# Fitting a nanobody to the glucitol operon repressor

The surface this nanobody covers on the glucitol operon repressor from Eubacteriales is built around the end of a helix and the loops and strands beside it. It offers an asparagine, a histidine and a tyrosine, along with a patch of aliphatic side chains. Every structure and binding outcome described here came from computation, not from experiment.

Target sequence: MFAVERIRLIKELLTDKKHIDVSTLSSLLNVSEVTIRRDLEKLENQGFLTRTHGGAVINDTSVYEDIPYDSNAEEDPLLQYRSEISDIAVQLIEDNDVILLSPGPTNLQIAKKLSSKRNVTILTNDLNIAGELSSNAGNKVILPGGDLDPVTLNLSGKLTEENIRNFYVNQAFIEVDGVSLARGYTLQDINKTSVVKEMLNISHQKIIVCPYKAFDFIAFSQLAPISIANKVITNPQISDNYKNYFFENNIQLFTAFNTYEGGI

Starting nanobody: QVKLEESGGGLVQAGGSLRLSCAASGSTSSINWMGWFRQAPGKEREFVADIRLDAGLTYYADSVKGRFTIYRDNYKNTVYLQMNSLKPEDTAVYYCNAQDSEDLTYYWGQGTQVTVSS

The two are predicted to dock like this:
Amino acid sequence: MFAVERIRLIKELLTDKKHIDVSTLSSLLNVSEVTIRRDLEKLENQGFLTRTHGGAVINDTSVYEDIPYDSNAEEDPLLQYRSEISDIAVQLIEDNDVILLSPGPTNLQIAKKLSSKRNVTILTNDLNIAGELSSNAGNKVILPGGDLDPVTLNLSGKLTEENIRNFYVNQAFIEVDGVSLARGYTLQDINKTSVVKEMLNISHQKIIVCPYKAFDFIAFSQLAPISIANKVITNPQISDNYKNYFFENNIQLFTAFNTYEGGI
Amino acid sequence: QVKLEESGGGLVQAGGSLRLSCAASGSTSSINWMGWFRQAPGKEREFVADIRLDAGLTYYADSVKGRFTIYRDNYKNTVYLQMNSLKPEDTAVYYCNAQDSEDLTYYWGQGTQVTVSS
């Protein structure tokens, strides 16, 4: 079993069960307990879970799952919602635009749909997104450089932050893990937060993207107040208090029509 | 803390011109964007123009392109909105805003009234 597939399965089991022990994971996944403990240590370092004496407990802010980074991507339970968002986002991007895509599975869906656009310049620190865009000869991809995280394939660190400050973009699509009125936008990965703050600062239009399930969640690291967004792209299922807040604060809310709410 | 003071509003005939000013005071060293919004009675506040203070890069709403010009002073703590070829639909309260790059918050002025008579 590939390590990335094993990690994805551990995440799914913990999302479903909220807690599970090492011996149960070892049996279910048919790998050694040593291998399971190593995987749990990695996931704890990423903020997804908290290790216990004989197992792990999912963190309250981590019931929302990011797209796996494996090359043989398994089923993404949020793919439908990310697809709705990316369809809307692509309509906001015109030919000759200069945009930024922050890391994440929703922005990866946006990247997959940019082949219909021409002469777009895309800045991203996510090698998964850059790799997706690399086959599109009509558009230009810029990576800021810096330290590569071999697990996430994101560039980060002081060199990345410094290089980002030298650019100016028209529209930044910023993917977030949590949205709340009390804490604003939040991210699960603390190493991503400082880079994404710089991305917000260099953009004219700050566009927040996330599935509706990110609402009412507070991820590990605070990114920005909810009022920083010019536009928010999400699904229609968000509660009315967010819709009212965006309306009152001149934040444009974009959602799909109810064709996806009923589940056909 | 940042304080924004608008000035230059008033009454003008259609086809006329006005220049709005917005002066930022207080802890302004980390202000990276300044701009203008407007709100007509019974309508939502709408974007007019903004400027990236360090680069001088400007953006305009489609309704004002070619008629309005935003620019900054040499100290980057005052922005101006030159409004030419004014129309009755430009009648609104004009609000200055500023973004702080460190805490990612917006500051707002109290607004200045612009009235364009036909």

Residues are numbered sequentially along each chain, not by an antibody scheme. In the starting model, the binder's CDR1 loop met target N201, S203 and H204, while CDR2 spanned target Y168, N201 and H204. CDR3 reached target N201 and K206 and covered the patch formed by K197, L200, A224 and I228. Each mutant was made from the best design so far, called the template, and compared with it.

1. S101R, in CDR3, was predicted to weaken binding. The serine had hydrogen-bonded to target N201 through its backbone, and arginine kept that bond. The long, charged side chain gained no new partner, although the contacts alone did not explain the loss.

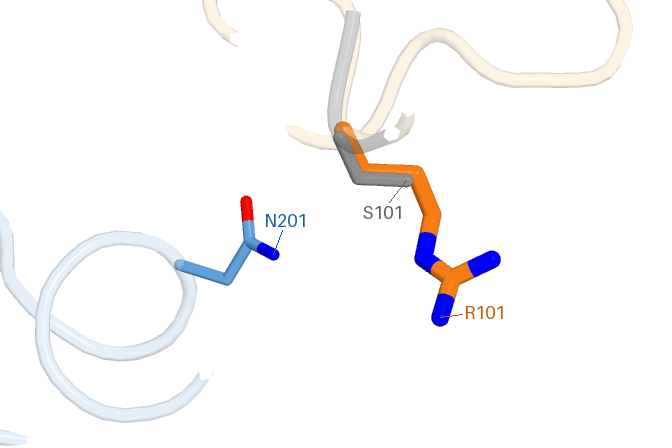
S101R beside target N201, with the old side chain in gray, the new one in orange and target residues in blue. In every panel, a dashed line is a polar contact in that particular model; the discussion ignores those that don't recur across predictions.

2. With D103N/L104R in CDR3, the modelled interface deteriorated sharply. Binder D103 had only grazed target P225, whereas L104 had rested against target K197, L200, A224 and I228. The mutant could not be placed reliably. Arginine would plausibly suit a greasy patch beside a lysine poorly, but neither replacement was tested alone.

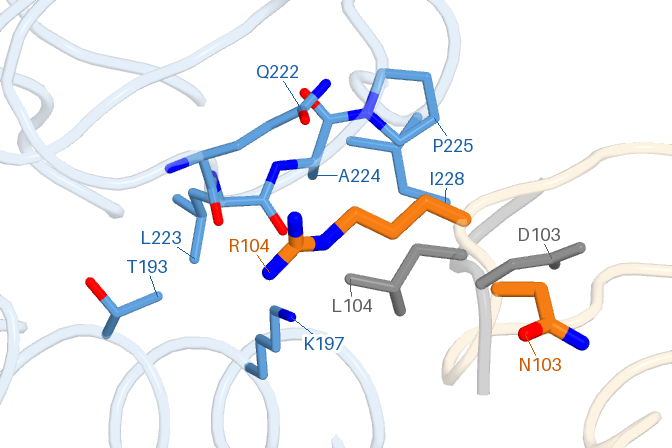
D103N/L104R laid onto the template's pose, near target K197, A224, P225 and I228.

3. A55L, in CDR2, was predicted to be severely damaging. The alanine had sat against target Y168, and with leucine no dependable binding arrangement emerged. Both side chains are hydrophobic, so size was the likelier problem: there may be room for little more than a methyl group beside that ring.

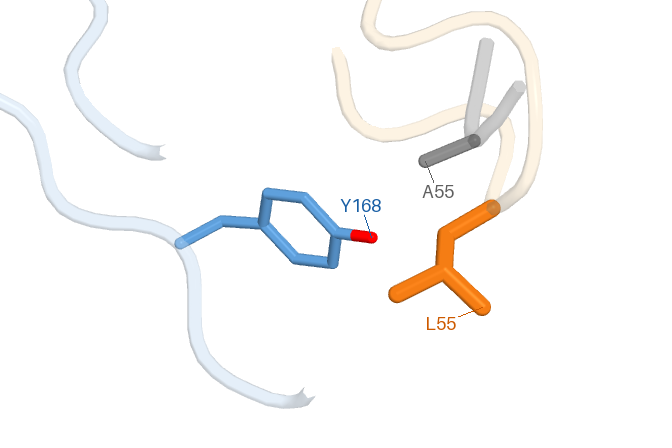
A55L next to target Y168.

4. The D50E/L104A mutant, altered in CDR2 and CDR3, was expected to be a much weaker binder. Binder D50 had hydrogen-bonded to target H204, and L104 had covered the aliphatic patch. The new contacts were uncertain. Glutamate might overshoot the histidine and alanine might leave the patch exposed, but their effects could not be separated.

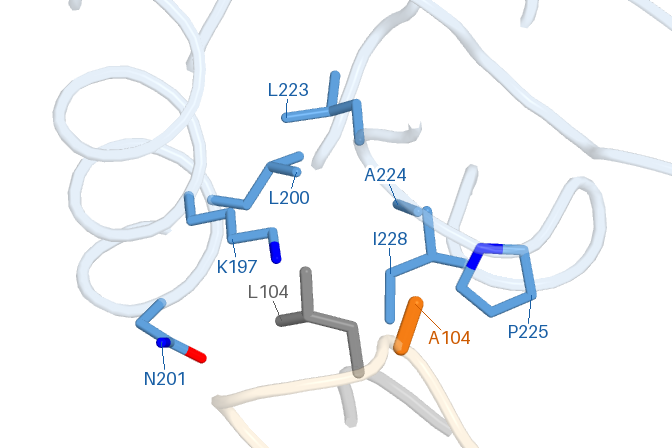
L104A laid onto the template's pose, with target K197, L200, A224 and I228.

5. Y106W, in CDR3, was predicted to be tolerated, with essentially no change. Tryptophan leaned on target I228 just as tyrosine had, so the larger ring apparently added nothing useful. The starting design remained the template.

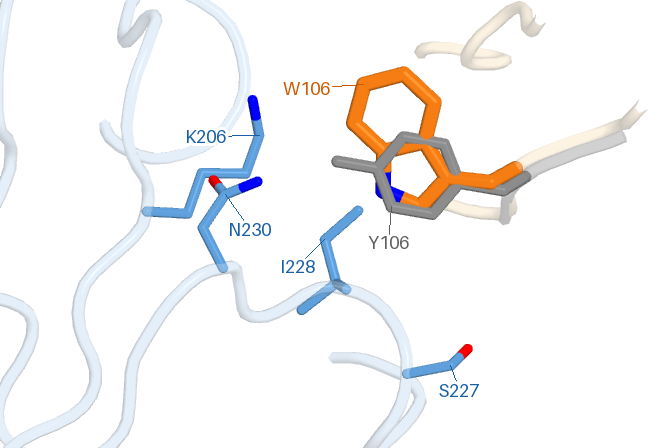
Y106W among target K206, S227, I228 and N230.

6. The modelled interaction got far weaker with Y59L/Q99M. In CDR2, Y59 had lain against target H204. In CDR3, Q99 had hydrogen-bonded to target N201 and K206 while touching I228. The mutant had no trustworthy placement. Methionine cannot reproduce an amide's hydrogen bonding and leucine lacks a flat ring, so either replacement could have been responsible.

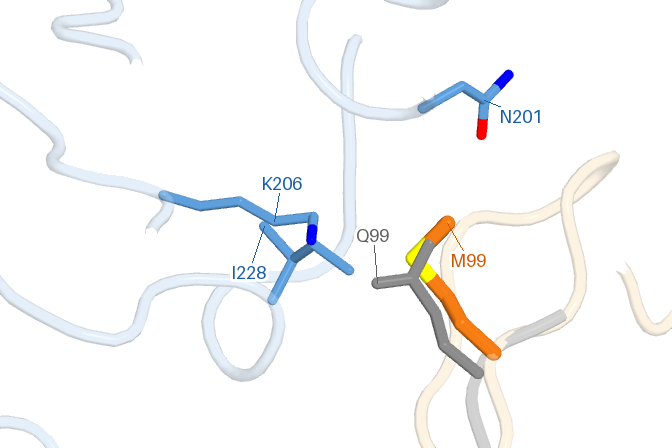
Q99M with target N201, K206 and I228.

7. W33F/R52L, spanning CDR1 and CDR2, was predicted to weaken binding greatly. Both original residues had hydrogen-bonded to the backbone of target N201, with W33 also contacting target S203 and H204, and R52 lying along target Y168. Neither new side chain can donate a hydrogen bond, which may be why the model found no convincing complex.

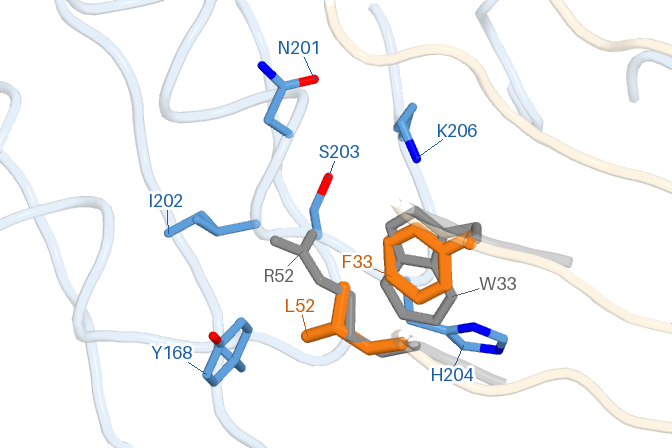
W33F/R52L facing target Y168, N201, S203 and H204.

8. W33L on its own made the modelled interface deteriorate badly, and the binder's position became uncertain. Tryptophan had offered a ring NH to the backbone of target N201 and a broad face to S203 and H204. Leucine supplies neither, suggesting that hydrophobicity alone was not enough at this CDR1 position.

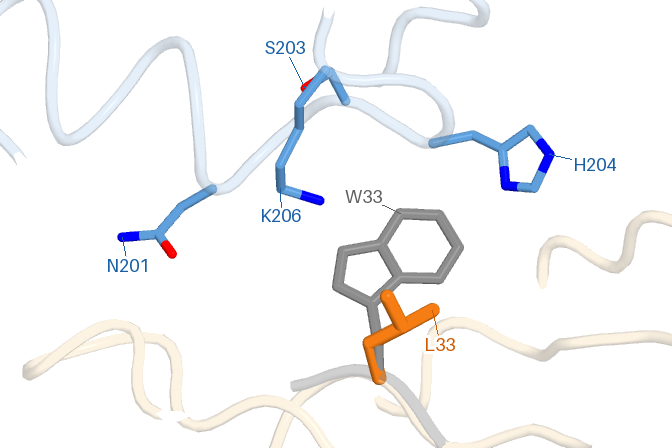
W33L superimposed on the template's pose, beside target N201, S203 and H204.

9. S101G/Y106V, both in CDR3, was predicted to be advantageous. Glycine kept the backbone hydrogen bond to target N201, and valine kept the contact with target I228. Glycine may have let the loop settle more comfortably, or compact valine may have fitted the isoleucine better, but the unchanged contacts singled out neither. This mutant became the template, carrying both replacements forward.

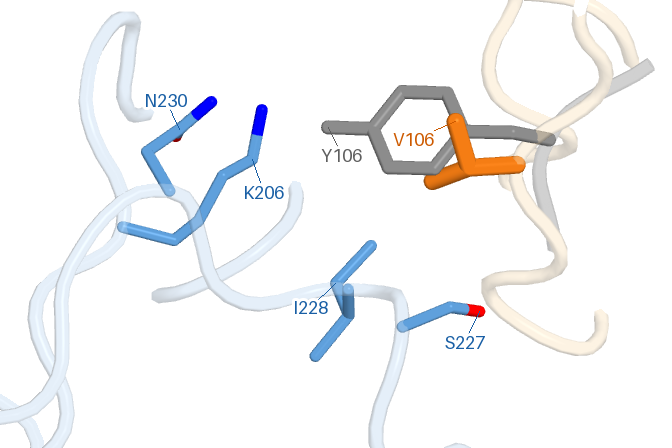
Y106V with target K206, S227, I228 and N230.

10. W33L, now made on the new template, was again predicted to be highly damaging. No reliable complex formed in the model once the tryptophan's hydrogen bond to target N201 and its cover over S203 and H204 were removed. The altered CDR3 evidently could not compensate for this loss in CDR1.

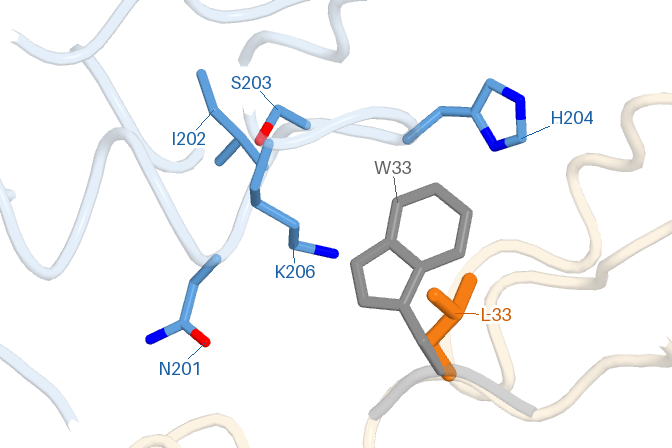
W33L laid onto the updated template's pose, near target N201, I202, S203 and H204.

11. G101S/L104Y was expected to give a far weaker binder. Binder G101 had bonded to target N201, and L104 had nestled against target L200, A224 and I228, but the mutant's contacts could not be established. Because serine had been compatible with the starting interface, the bulky tyrosine was the likelier culprit, though it was not tested separately.

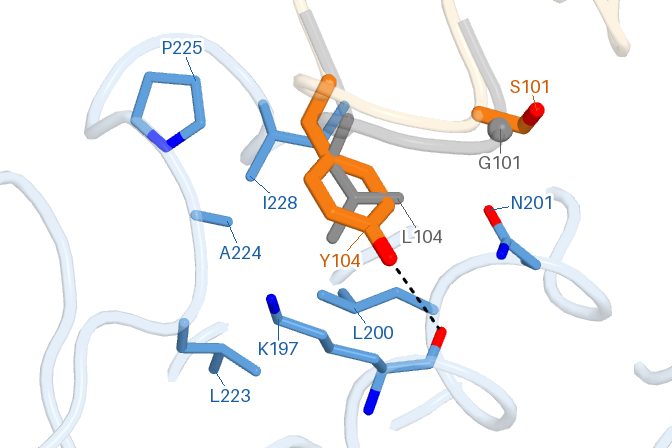
G101S/L104Y near target L200, N201, A224 and I228.

12. With D50Q in CDR2, the modelled interaction got much weaker. Aspartate had both touched and hydrogen-bonded to target H204, while the glutamine mutant lacked a well-defined position. Glutamine is longer and neutral. The glutamate in mutant 4 was also longer but kept the charge, so reach may matter here, although that mutant carried a second replacement.

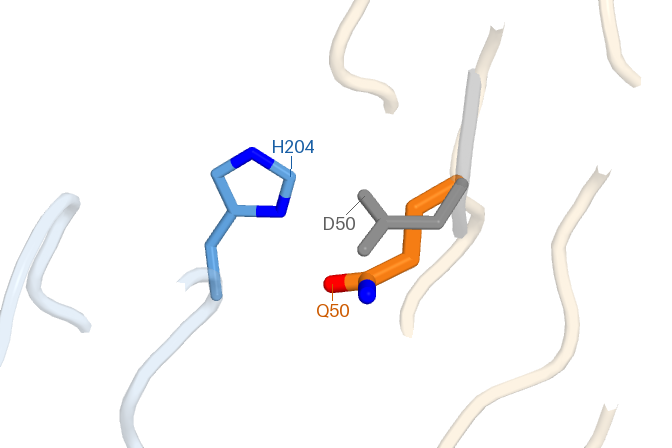
D50Q overlaid on the template's pose, next to target H204.

13. G101L/L104Y, in CDR3, was predicted to weaken binding severely. The template's backbone bond to target N201 and its leucine contacts with target L200, A224 and I228 gave way to an uncertain arrangement. Sharing L104Y with mutant 11 added to the suspicion that tyrosine fitted the patch poorly, but leucine at 101 could also have hindered the loop.

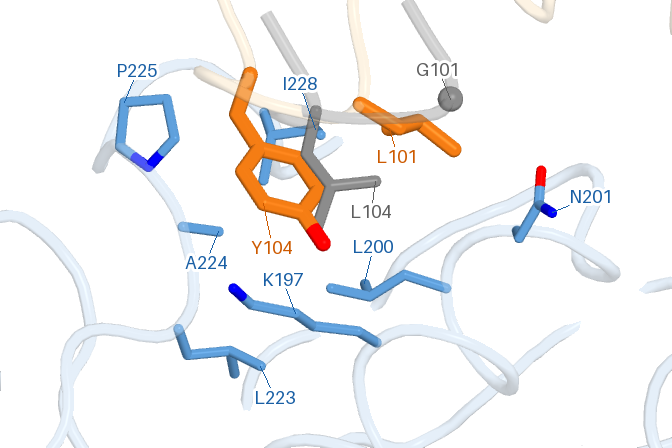
G101L/L104Y with target L200, N201, A224 and I228.

14. The modelled interface deteriorated greatly with V106N in CDR3. Valine's nonpolar contact with target I228 was exchanged for a hydrogen bond to the backbone of target S227. A polar group must give up water to form such a bond, so the net gain can be small. Tyrosine, tryptophan and valine had all covered I228, suggesting that this cover was worth more than the new bond.

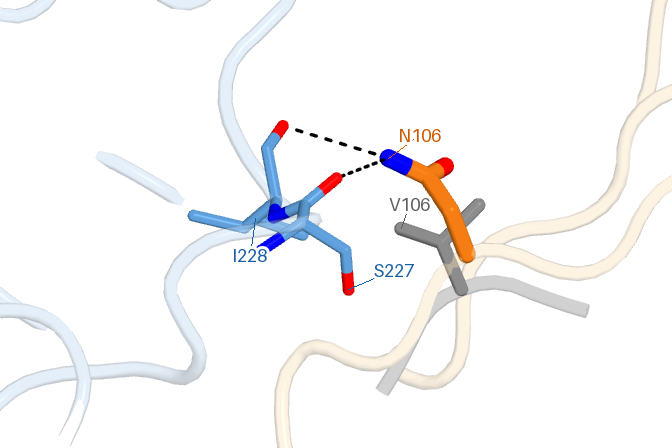
V106N beside target S227 and I228.

15. R52L alone, in CDR2, was predicted to be damaging. Leucine still lay against target Y168, but the hydrogen bond to the backbone of target N201 disappeared. Arginine seemed to serve a double purpose, providing a surface for the tyrosine and a polar tip for the backbone, and leucine could supply only the surface.

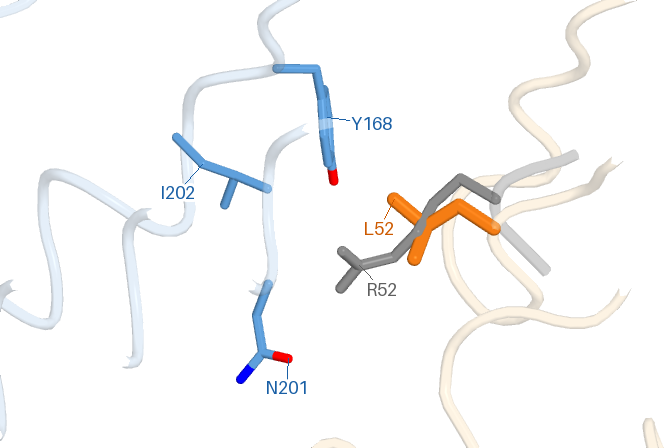
R52L with target Y168, N201 and I202.

16. The R52N/V106N mutant was expected to be a much weaker binder. Binder R52 had bridged target Y168 and N201, and V106 had covered target I228. With asparagines there, no credible placement was found. V106N had already been very costly alone, so any further harm from the short side chain at 52 could not be judged.

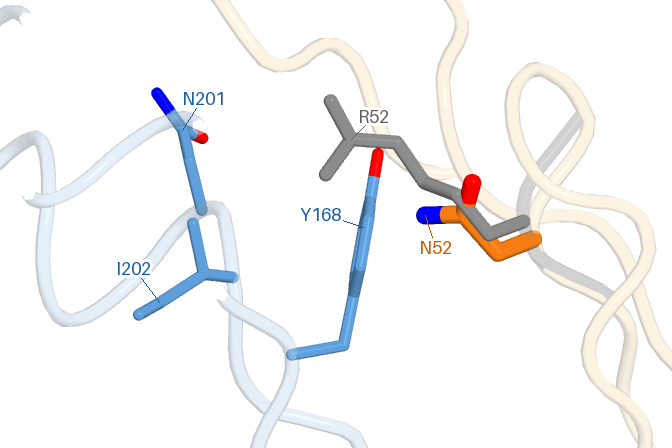
R52N near target Y168, N201 and I202.

17. N32I, in CDR1, was predicted to strengthen binding. The binder's asparagine had hydrogen-bonded to target N201, and isoleucine pressed against that residue instead. Target N201 had other polar partners in the binder, so this bond may have been dispensable, and a nonpolar neighbor may have sheltered the remaining ones from water. The replacement was kept.

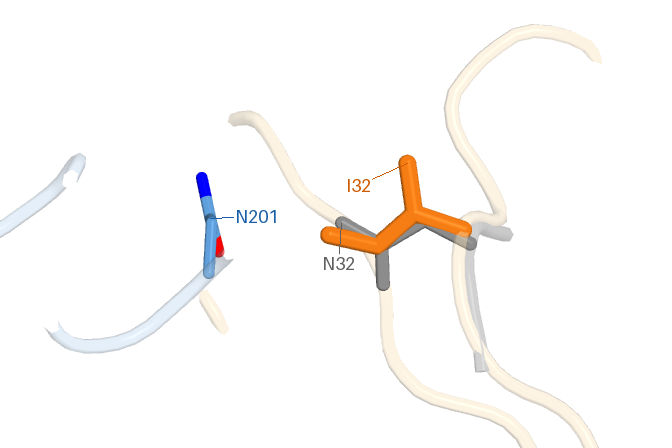
N32I against target N201.

The best design overall was mutant 17, which carried N32I/S101G/Y106V and was predicted to bind far more strongly than the starting nanobody.

Final sequence: QVKLEESGGGLVQAGGSLRLSCAASGSTSSIIWMGWFRQAPGKEREFVADIRLDAGLTYYADSVKGRFTIYRDNYKNTVYLQMNSLKPEDTAVYYCNAQDGEDLTVYWGQGTQVTVSS

Its interface was modelled with confidence and retained most of the original contacts. In addition, framework R45 touched target N250 and hydrogen-bonded to it through the binder's backbone, and binder Y59 reached target N170. The starting hydrogen bond between binder D54 and target Y168 was no longer present.

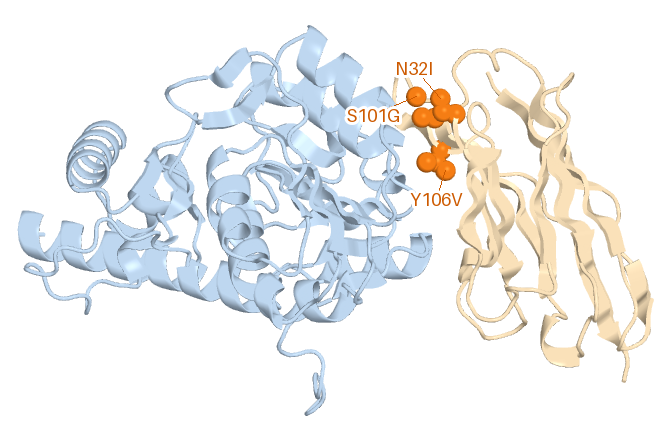
The whole final complex, with the target in pale blue, the binder in pale orange and the side chains that differ from the start as orange spheres.

For this target, the predictions favored a binder that satisfies the polar groups around target N201 and H204. Binder W33 and R52 bonded to the N201 backbone, and the short, acidic D50 engaged H204, with single replacements supporting all three choices. Binder Q99, bonding to target N201 and K206, and the aromatic Y59 also looked worth keeping, though they were only changed together.

Around that center, the models preferred nonpolar side chains of the appropriate size: isoleucine at binder position 32, alanine at 55 against target Y168, leucine at 104 on the aliphatic patch, and valine or an aromatic ring at 106 over target I228. Position 101 worked through its backbone, and glycine did well there alongside V106. The predictions argued against extra bulk at 55, arginine at 101, a longer side chain at 50, loss of the hydrogen-bond donors at 33 and 52, and a small polar residue at 106. On the evidence of paired replacements only, they also disfavored charged, tiny or aromatic side chains at 104.